# Swapping side chains in a minibinder for a CENP-V/GFA domain protein

The target is a CENP-V/GFA domain-containing protein from Pseudomonadota.

Target sequence: MIANTSLPLRGACECGACTFEVHASPKARFRCHCQICQAFNNKPFADVVAVRAKDVLLKNAGNISFAKYRPPPNFNRGVCRTCGKPVVEVAGVGSFKVMFIPASNFELPDRLPPVRVDIFYHRRVQDMHDSLPKYSGYFASELAVGKLIMAGL

Starting binder sequence: DDDDDDEEEAALFNPAAELAIILRKNPALAAALLSGNDERAEEILEREAREYYERHYPDIDFDAALEELDR

Computed backbone of the complex, before any changes:
Amino acid sequence: MIANTSLPLRGACECGACTFEVHASPKARFRCHCQICQAFNNKPFADVVAVRAKDVLLKNAGNISFAKYRPPPNFNRGVCRTCGKPVVEVAGVGSFKVMFIPASNFELPDRLPPVRVDIFYHRRVQDMHDSLPKYSGYFASELAVGKLIMAGL
Amino acid sequence: DDDDDDEEEAALFNPAAELAIILRKNPALAAALLSGNDERAEEILEREAREYYERHYPDIDFDAALEELDR
């Protein structure tokens, strides 16, 4: 059994045109049940890891179309121009930017950490049958993820 | 520098990504988190966000905006 996972972790959008490398072991992973995440990912919830943007190398970044989610904060969601599917999302200001990456975009999802929490759980379209913490409401959900990111970074 | 303050205050609308910045500027929030008082932490965050939102978007009801953010 290999005790040490080699870096970088690799992945791509669904069609493979936009690839990325992650050069740190992600520690923050959560499920988001909000309606925006449901629509953006075309799934009942988004399963994502959070990593510092400085640790992510985007290989074909010119093929990613970024759009702002809301004027403040400056949150950019990136889709592949070829397949229209999610690649990465970027949030944060200054020198501390965070990328949120769908777990399904990684080549070897078994190397990712376990899901830690569910957020925006009041918007869920299906019940989760595990014992993970479930957060409902905007500020409770954002605070839970912020604590998770700070602990893993 | 007022521009730096505005950028850091905008972090209140993205606590998941910006919590470290928010805590550096809000010792009461940091204290609430350290003591495990999540209800107080949420109250502080909401109050600070409401004040920022009402200053920058005075024609829009914050409670209605919060329902949209809560989607």

All structures and effects on binding described here are computed predictions, and none has been tested in the lab.

## A16I, L33M and L69E

Our calculations indicate that this trio disfavors complex formation relative to the starting design, which remains our baseline. Binder A16 touches target E142 and V145 and hydrogen-bonds to E142 through its backbone. The larger isoleucine instead meets target F96, V98 and I149, and the binder shifts.

Binder M33 keeps target L143 and adds K147, while binder E69 stays against target Y138 and hydrogen-bonds to N74. Crowding at position 16 may cause the shift, but the swaps cannot be judged separately.

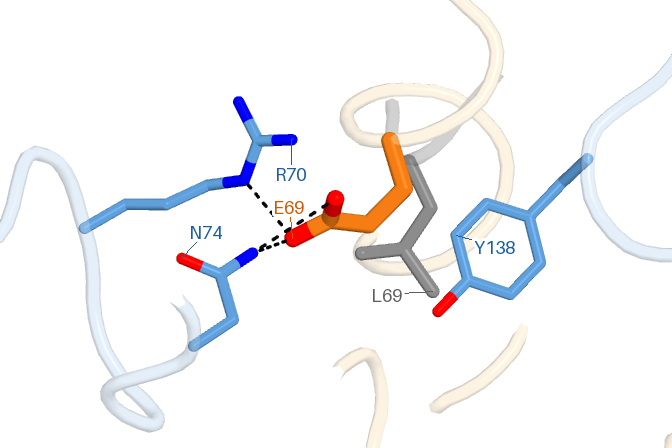
Binder L69E beside target R70, N74 and Y138, with the old side chain gray, the new one orange and target residues blue. Each close-up shows one of several predicted models, with close polar atoms joined by dashes; the description keeps to bonds found in a majority of the models.

## L12D

The predicted binding outcome for L12D, compared with the baseline, is a wash. The leucine has no steady partner, whereas aspartate forms a salt bridge with target K68. Elsewhere, binder L33 and L45 lose their contacts with target L143 and F139, respectively, which may offset the new charge pair. The baseline keeps its leucine.

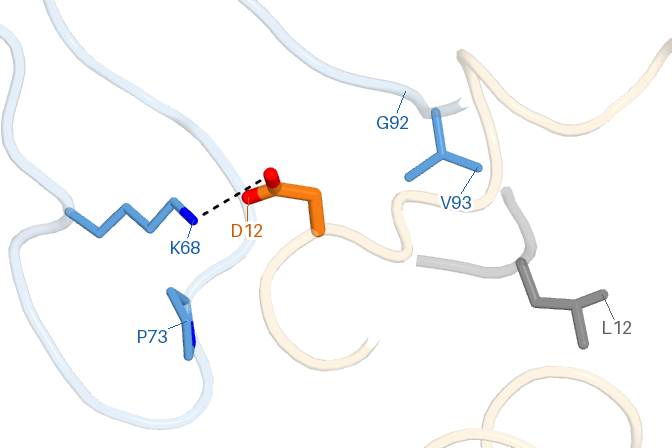
Binder L12D near target K68, P73, G92 and V93, with the old binder laid onto the new pose.

## L19E

When introduced into this binder, L19E is predicted to impair binding severely. Binder L19 rests against a target helix at L143, G146, K147 and M150, and the mutant cannot be placed reliably on the target. A likely reason is the cost of stripping water from a carboxylate to press it against a mostly nonpolar patch. L19 stays.

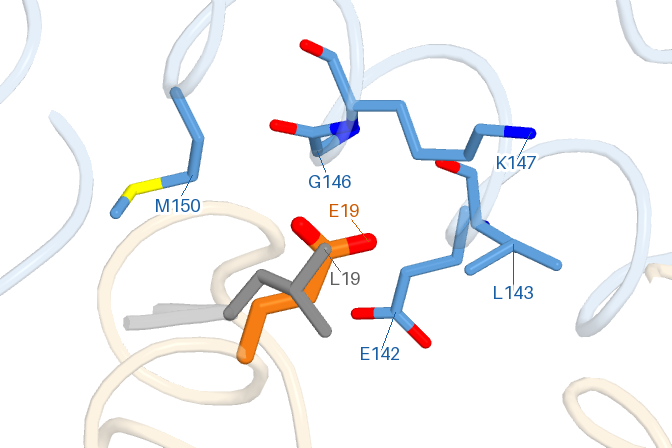
Binder L19E with target L143, G146, K147 and M150.

## D38M

The calculations find D38M neutral toward complex formation. Binder D38 makes a salt bridge with target K147, while methionine lies against both K147 and L143. Nonpolar contact seems able to stand in for the charge pair here, but with no clear advantage, the swap is not kept.

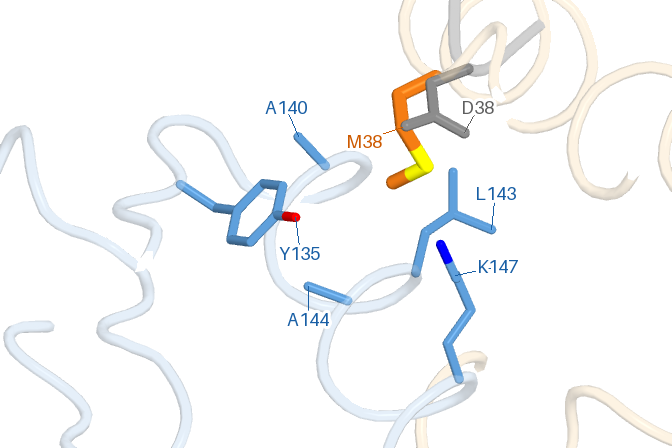
Binder D38M near target A140, L143, A144 and K147.

## A16Q, L45V and L69M

Against the baseline, the predicted result for this combination is a large loss, and it is dropped. The original binder residues touch target E142 and V145 (A16), F139 (L45) and Y138 (L69). The mutant yields no trustworthy complex to compare them with. Glutamine may be too large for the alanine's site, and valine too short to reach F139, but neither idea is tested alone.

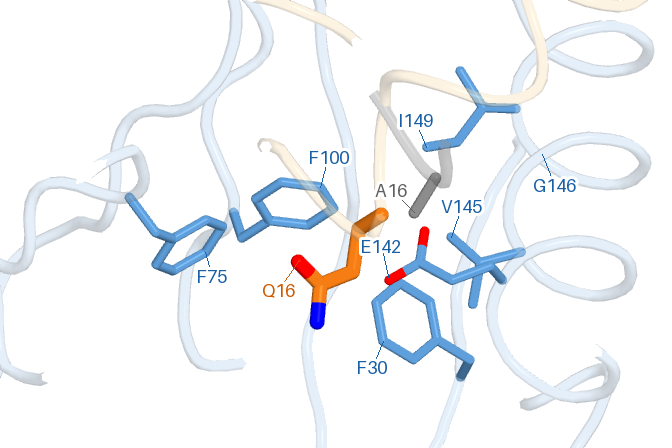
Binder A16Q among target F75, F100, E142, V145 and I149.

## E42L, D70E and R71D

Introduced together, these swaps have essentially no effect on modeled binding, so the baseline stands. Leucine at binder position 42 extends the contact from target A140 to F139 and L143. Binder E70 gives up the aspartate's hydrogen bonds to target H122 and its salt bridge with R123, but binder D71 now pairs with R123. The neighboring acid may be covering for the lost interaction.

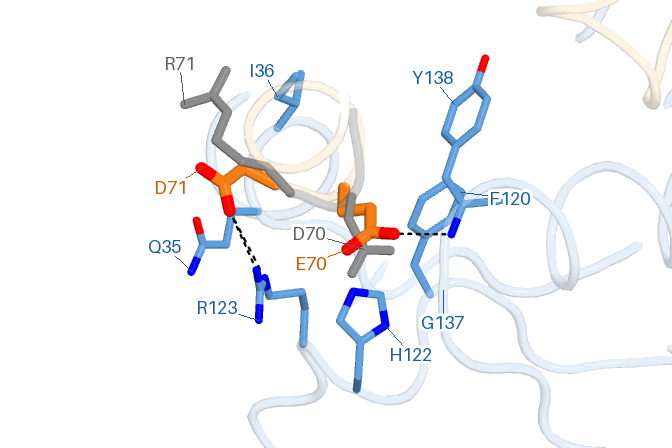
Binder D70E and R71D with target Q35, I36, H122, R123 and Y138.

## F13W

Our calculations show F13W neither favoring nor disfavoring the complex. Like phenylalanine, tryptophan leans on target P72 and hydrogen-bonds through its backbone to target Y138. The larger ring finds no new partner and is not carried forward.

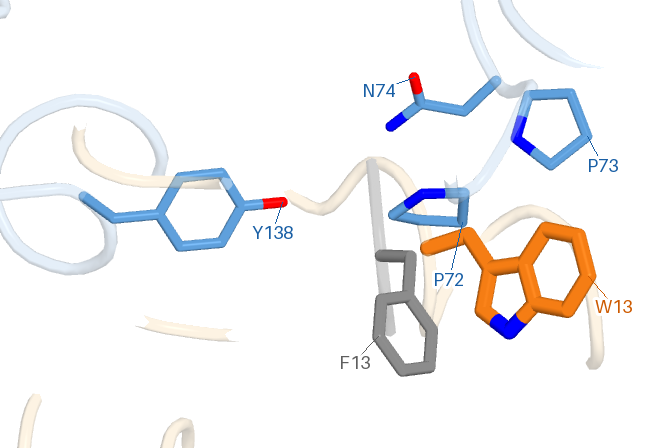
Binder F13W beside target P72, P73, N74 and Y138.

## F13I

With the baseline as the point of comparison, F13I is a predicted gain in binding. Isoleucine touches target N74, giving up the P72 contact and the backbone bond to Y138. Nearby, binder A17 gains contact with target V98, and binder E18 with target V93.

A smaller, branched side chain may let the neighboring helix settle more closely, though the contacts alone do not establish why the trade pays. This mutant becomes the baseline.

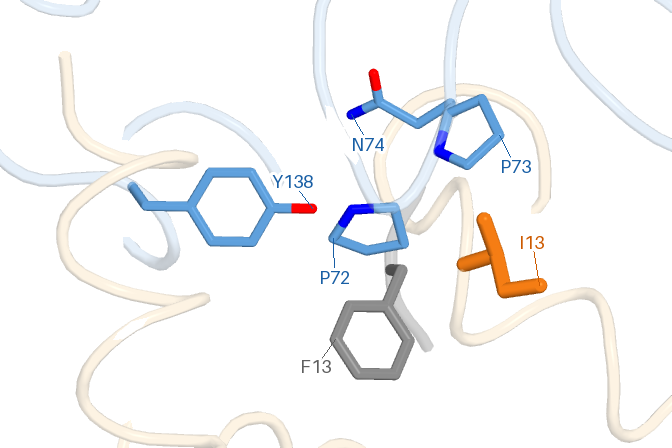
Binder F13I beside target P72, P73, N74 and Y138.

## A16W, A41L and E46M

In the new baseline, these swaps are expected to weaken binding sharply, and none is kept. No dependable bound arrangement emerges. Binder A41 only grazes target L143, and binder E46 lies against target F139. Tryptophan at position 16 is a natural suspect because it puts a bulky ring where a methyl group meets target E142 and V145, but the other swaps could contribute.

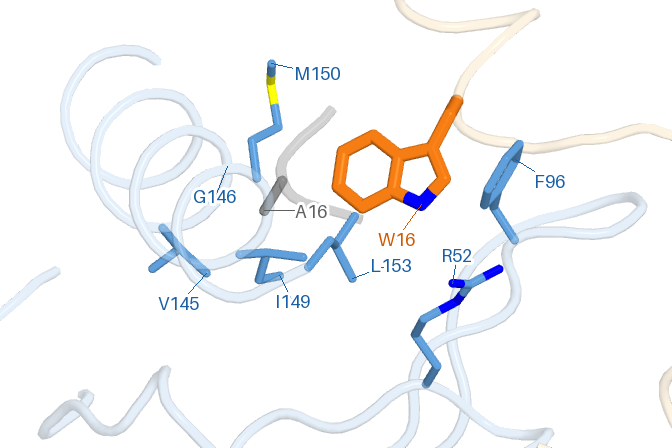
Binder A16W, laid onto the earlier design's pose, near target F96, V145, I149 and M150.

## L12D in the I13 binder

This time the calculations indicate that L12D disfavors complex formation. Aspartate again pairs with target K68 and adds a backbone hydrogen bond to G92. However, the binder shifts: its I13 leaves target N74, and its A16 loses hold of target E142. A swap that was neutral earlier can apparently cost more once its neighbor changes. The baseline keeps L12.

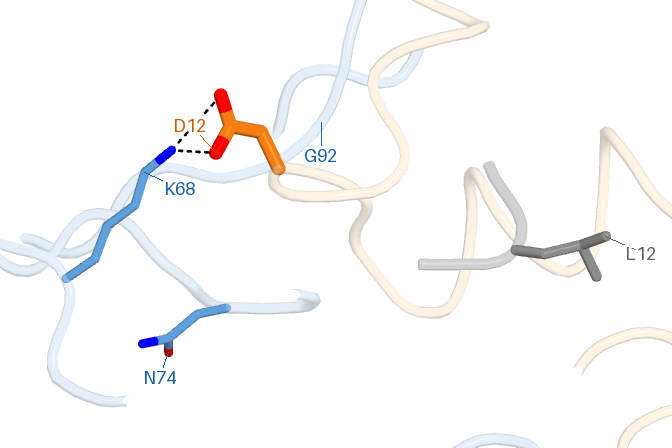
Binder L12D near target K68, N74 and G92, with the old binder laid onto the new pose.

## E7D, E18Y and D70E

The computed outcome for this mutant is a loss against the baseline, which stays unchanged. Binder position 7 only brushes target V93 with either acid. Binder Y18 still touches target G92 and V93, though its hydrogen bond moves from the V93 backbone to that of G92.

The clearest change is at binder E70, which loses the side-chain bond to target H122 and the salt bridge with R123. An extra methylene may misplace the charge, and this time no acid at position 71 steps in.

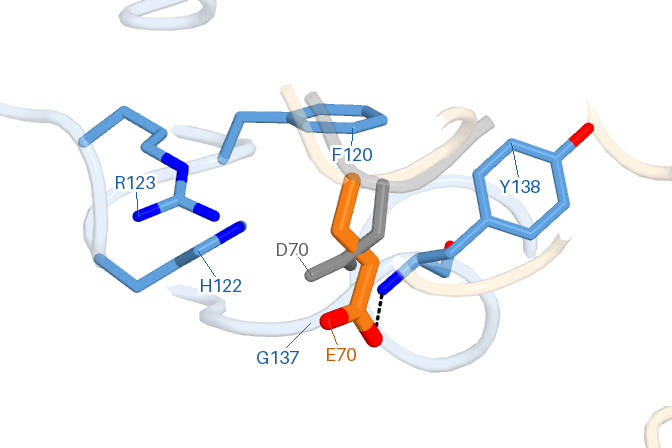
Binder D70E with target H122, R123, G137 and Y138.

## N14A, L19F and D70E

Added to the baseline, this set greatly impairs predicted binding and is discarded. Binder A14 loses the asparagine's contacts with target N74 and G92, and binder E70 again lacks the salt bridge with target R123. Binder F19 reaches the same residues as leucine, but binder L23 comes away from target M150. The ring may fit less neatly, although its share of the loss is unknown.

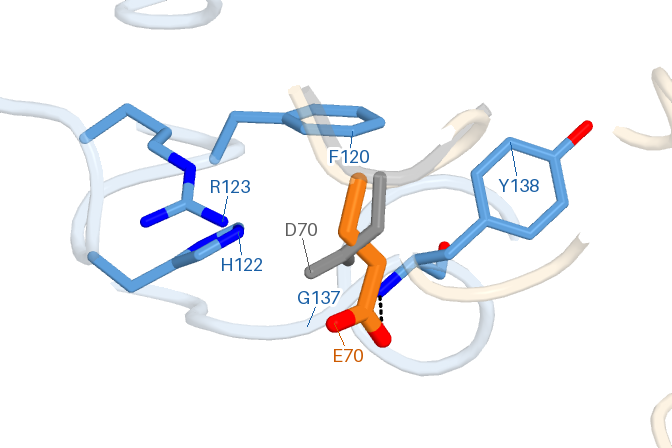
Binder D70E near target F120, H122, R123 and Y138.

## A41Y, D70Y and R71Q

Our calculations indicate that these swaps strongly disfavor the complex, so the baseline holds. The mutant has no convincing placement on the target. Tyrosine at binder position 70 removes the charge that pairs with target R123, and another at 41 adds bulk near target L143. Either could hurt, as could changing binder R71 beside target Q35.

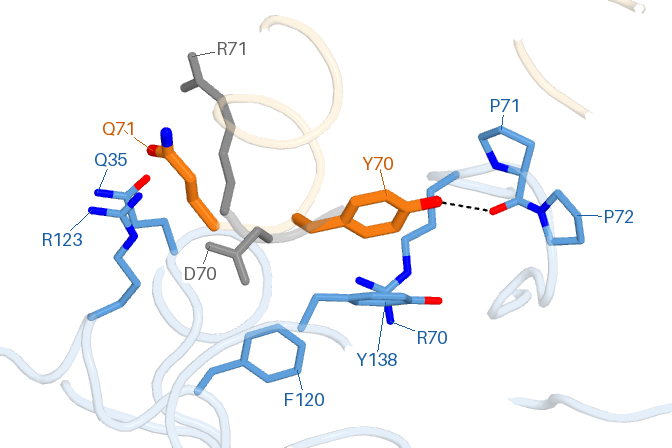
Binder D70Y and R71Q near target Q35, R70, R123 and Y138.

## L33Y

Set against the baseline, L33Y comes out as a predicted loss. Binder L33 touches target L143, whereas tyrosine lies against K147. Binder L23 also loses target M150, and binder E18 no longer rests against target V93. In this setting, the ring's new contact does not seem to repay the lost packing, and the leucine is retained.

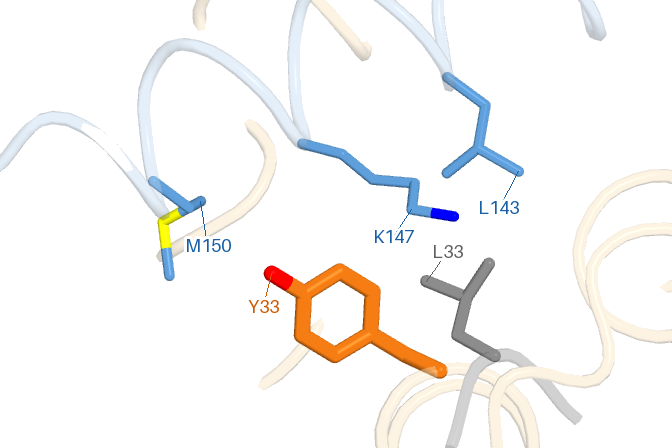
Binder L33Y with target L143, K147 and M150.

## L19E in the I13 binder

Introduced here, L19E again severely impairs modeled binding and is rejected. Glutamate touches only target M150, abandoning the leucine's contacts with L143, G146 and K147, and binder A16 parts from target E142. No salt bridge forms despite the nearby lysine, supporting the idea that this patch needs a nonpolar partner.

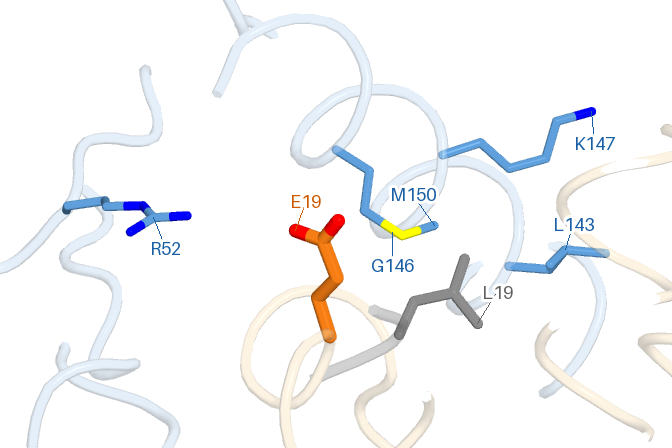
Binder L19E near target R52, L143, G146, K147 and M150.

## A17F, D70T and R71T

By our calculations, this trio makes complex formation far less favorable, and it is not kept. Binder F17 retains target A91 and trades V98 for F75 and F100, while neighboring binder E18 loses target V93. Binder T70 loses the salt bridge with target R123 and the hydrogen bond to the Y138 backbone, and binder T71 loses the backbone bond to target Q35. The new aromatic contacts apparently cannot make up for these losses.

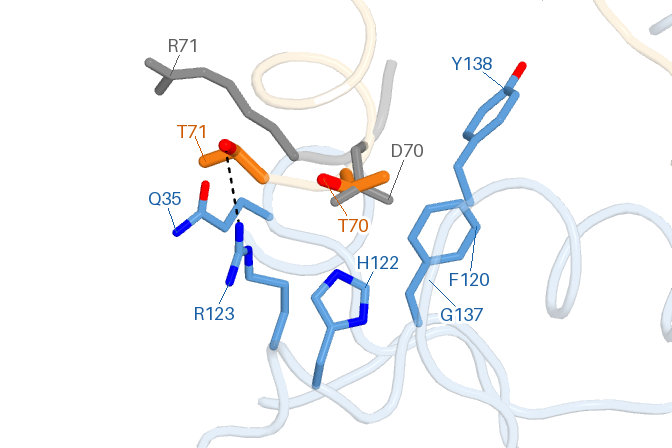
Binder D70T and R71T with target Q35, H122, R123 and Y138.

## E18N, L33Y and E42I

The predicted binding outcome for this combination is a gain, and it becomes the baseline. Binder N18 keeps the hydrogen bond to the target V93 backbone but sheds the glutamate's packing against G92 and V93. Binder Y33 again exchanges target L143 for K147. Binder I42 touches target F139 and A140, where glutamate also reached L143.

The contacts do not readily explain the gain. Removing charges beside nonpolar surface may make the interface cheaper to bury. Since L33Y alone is a predicted loss, the benefit probably comes from one or both of its companions, or from the combination.

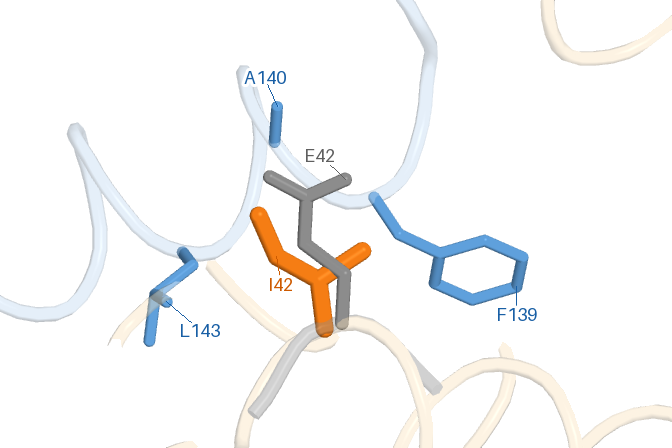
Binder E42I beside target F139, A140 and L143.

## E7H, E8D and Y33T

When introduced into this baseline, these swaps leave predicted binding about the same and are not adopted. Binder H7 loses the glutamate's contact with target V93 and its salt bridge with K97, only skimming G94. Binder position 8 goes from a faint touch on V93 to no steady contact. Binder T33 still reaches target K147, suggesting that the aromatic ring is dispensable.

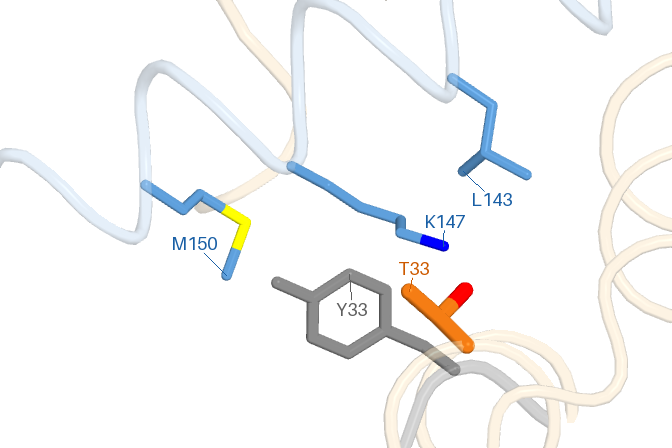
Binder Y33T with target L143, K147 and M150.

## The design with F13I, E18N, L33Y and E42I

The best design overall carries these four swaps. It is predicted to bind far better than the starting design, and its interface is modeled with confidence.

Final binder sequence: DDDDDDEEEAALINPAANLAIILRKNPALAAAYLSGNDERAIEILEREAREYYERHYPDIDFDAALEELDR

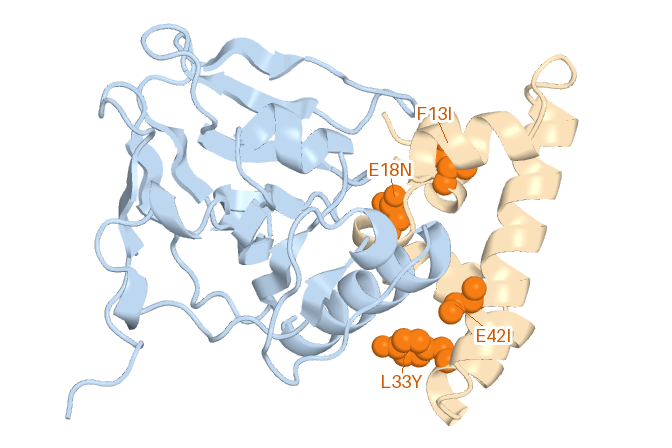
The whole final complex, with the target pale blue, the binder pale orange and the side chains changed by F13I, E18N, L33Y and E42I as orange spheres.

## What this target wants from a binder

The predictions favor a largely nonpolar face against the target's helical stretch from Y138 to M150. Binder L19 covers target L143, G146 and M150, while binder I42, L45, F62, L66 and L69 gather around target Y138 and F139. Alanine looks safest at binder positions 16 and 17, though larger residues were tried only alongside other swaps. Isoleucine is favored over the aromatic rings at 13, and uncharged N18 and I42 do well in combination with Y33.

At the binder's tail, the models favor an acid that can reach target R123, a role D70 fills while also hydrogen-bonding to target H122 and Y138. Binder position 38 accepts either aspartate or methionine, and the choice at 33 appears to depend on its surroundings.

Above all, the predictions argue against a negative charge at binder position 19. They also caution against bulk at 16 and 17, leaving target R123 without an acidic partner, and adding a peripheral salt bridge at the expense of central contacts.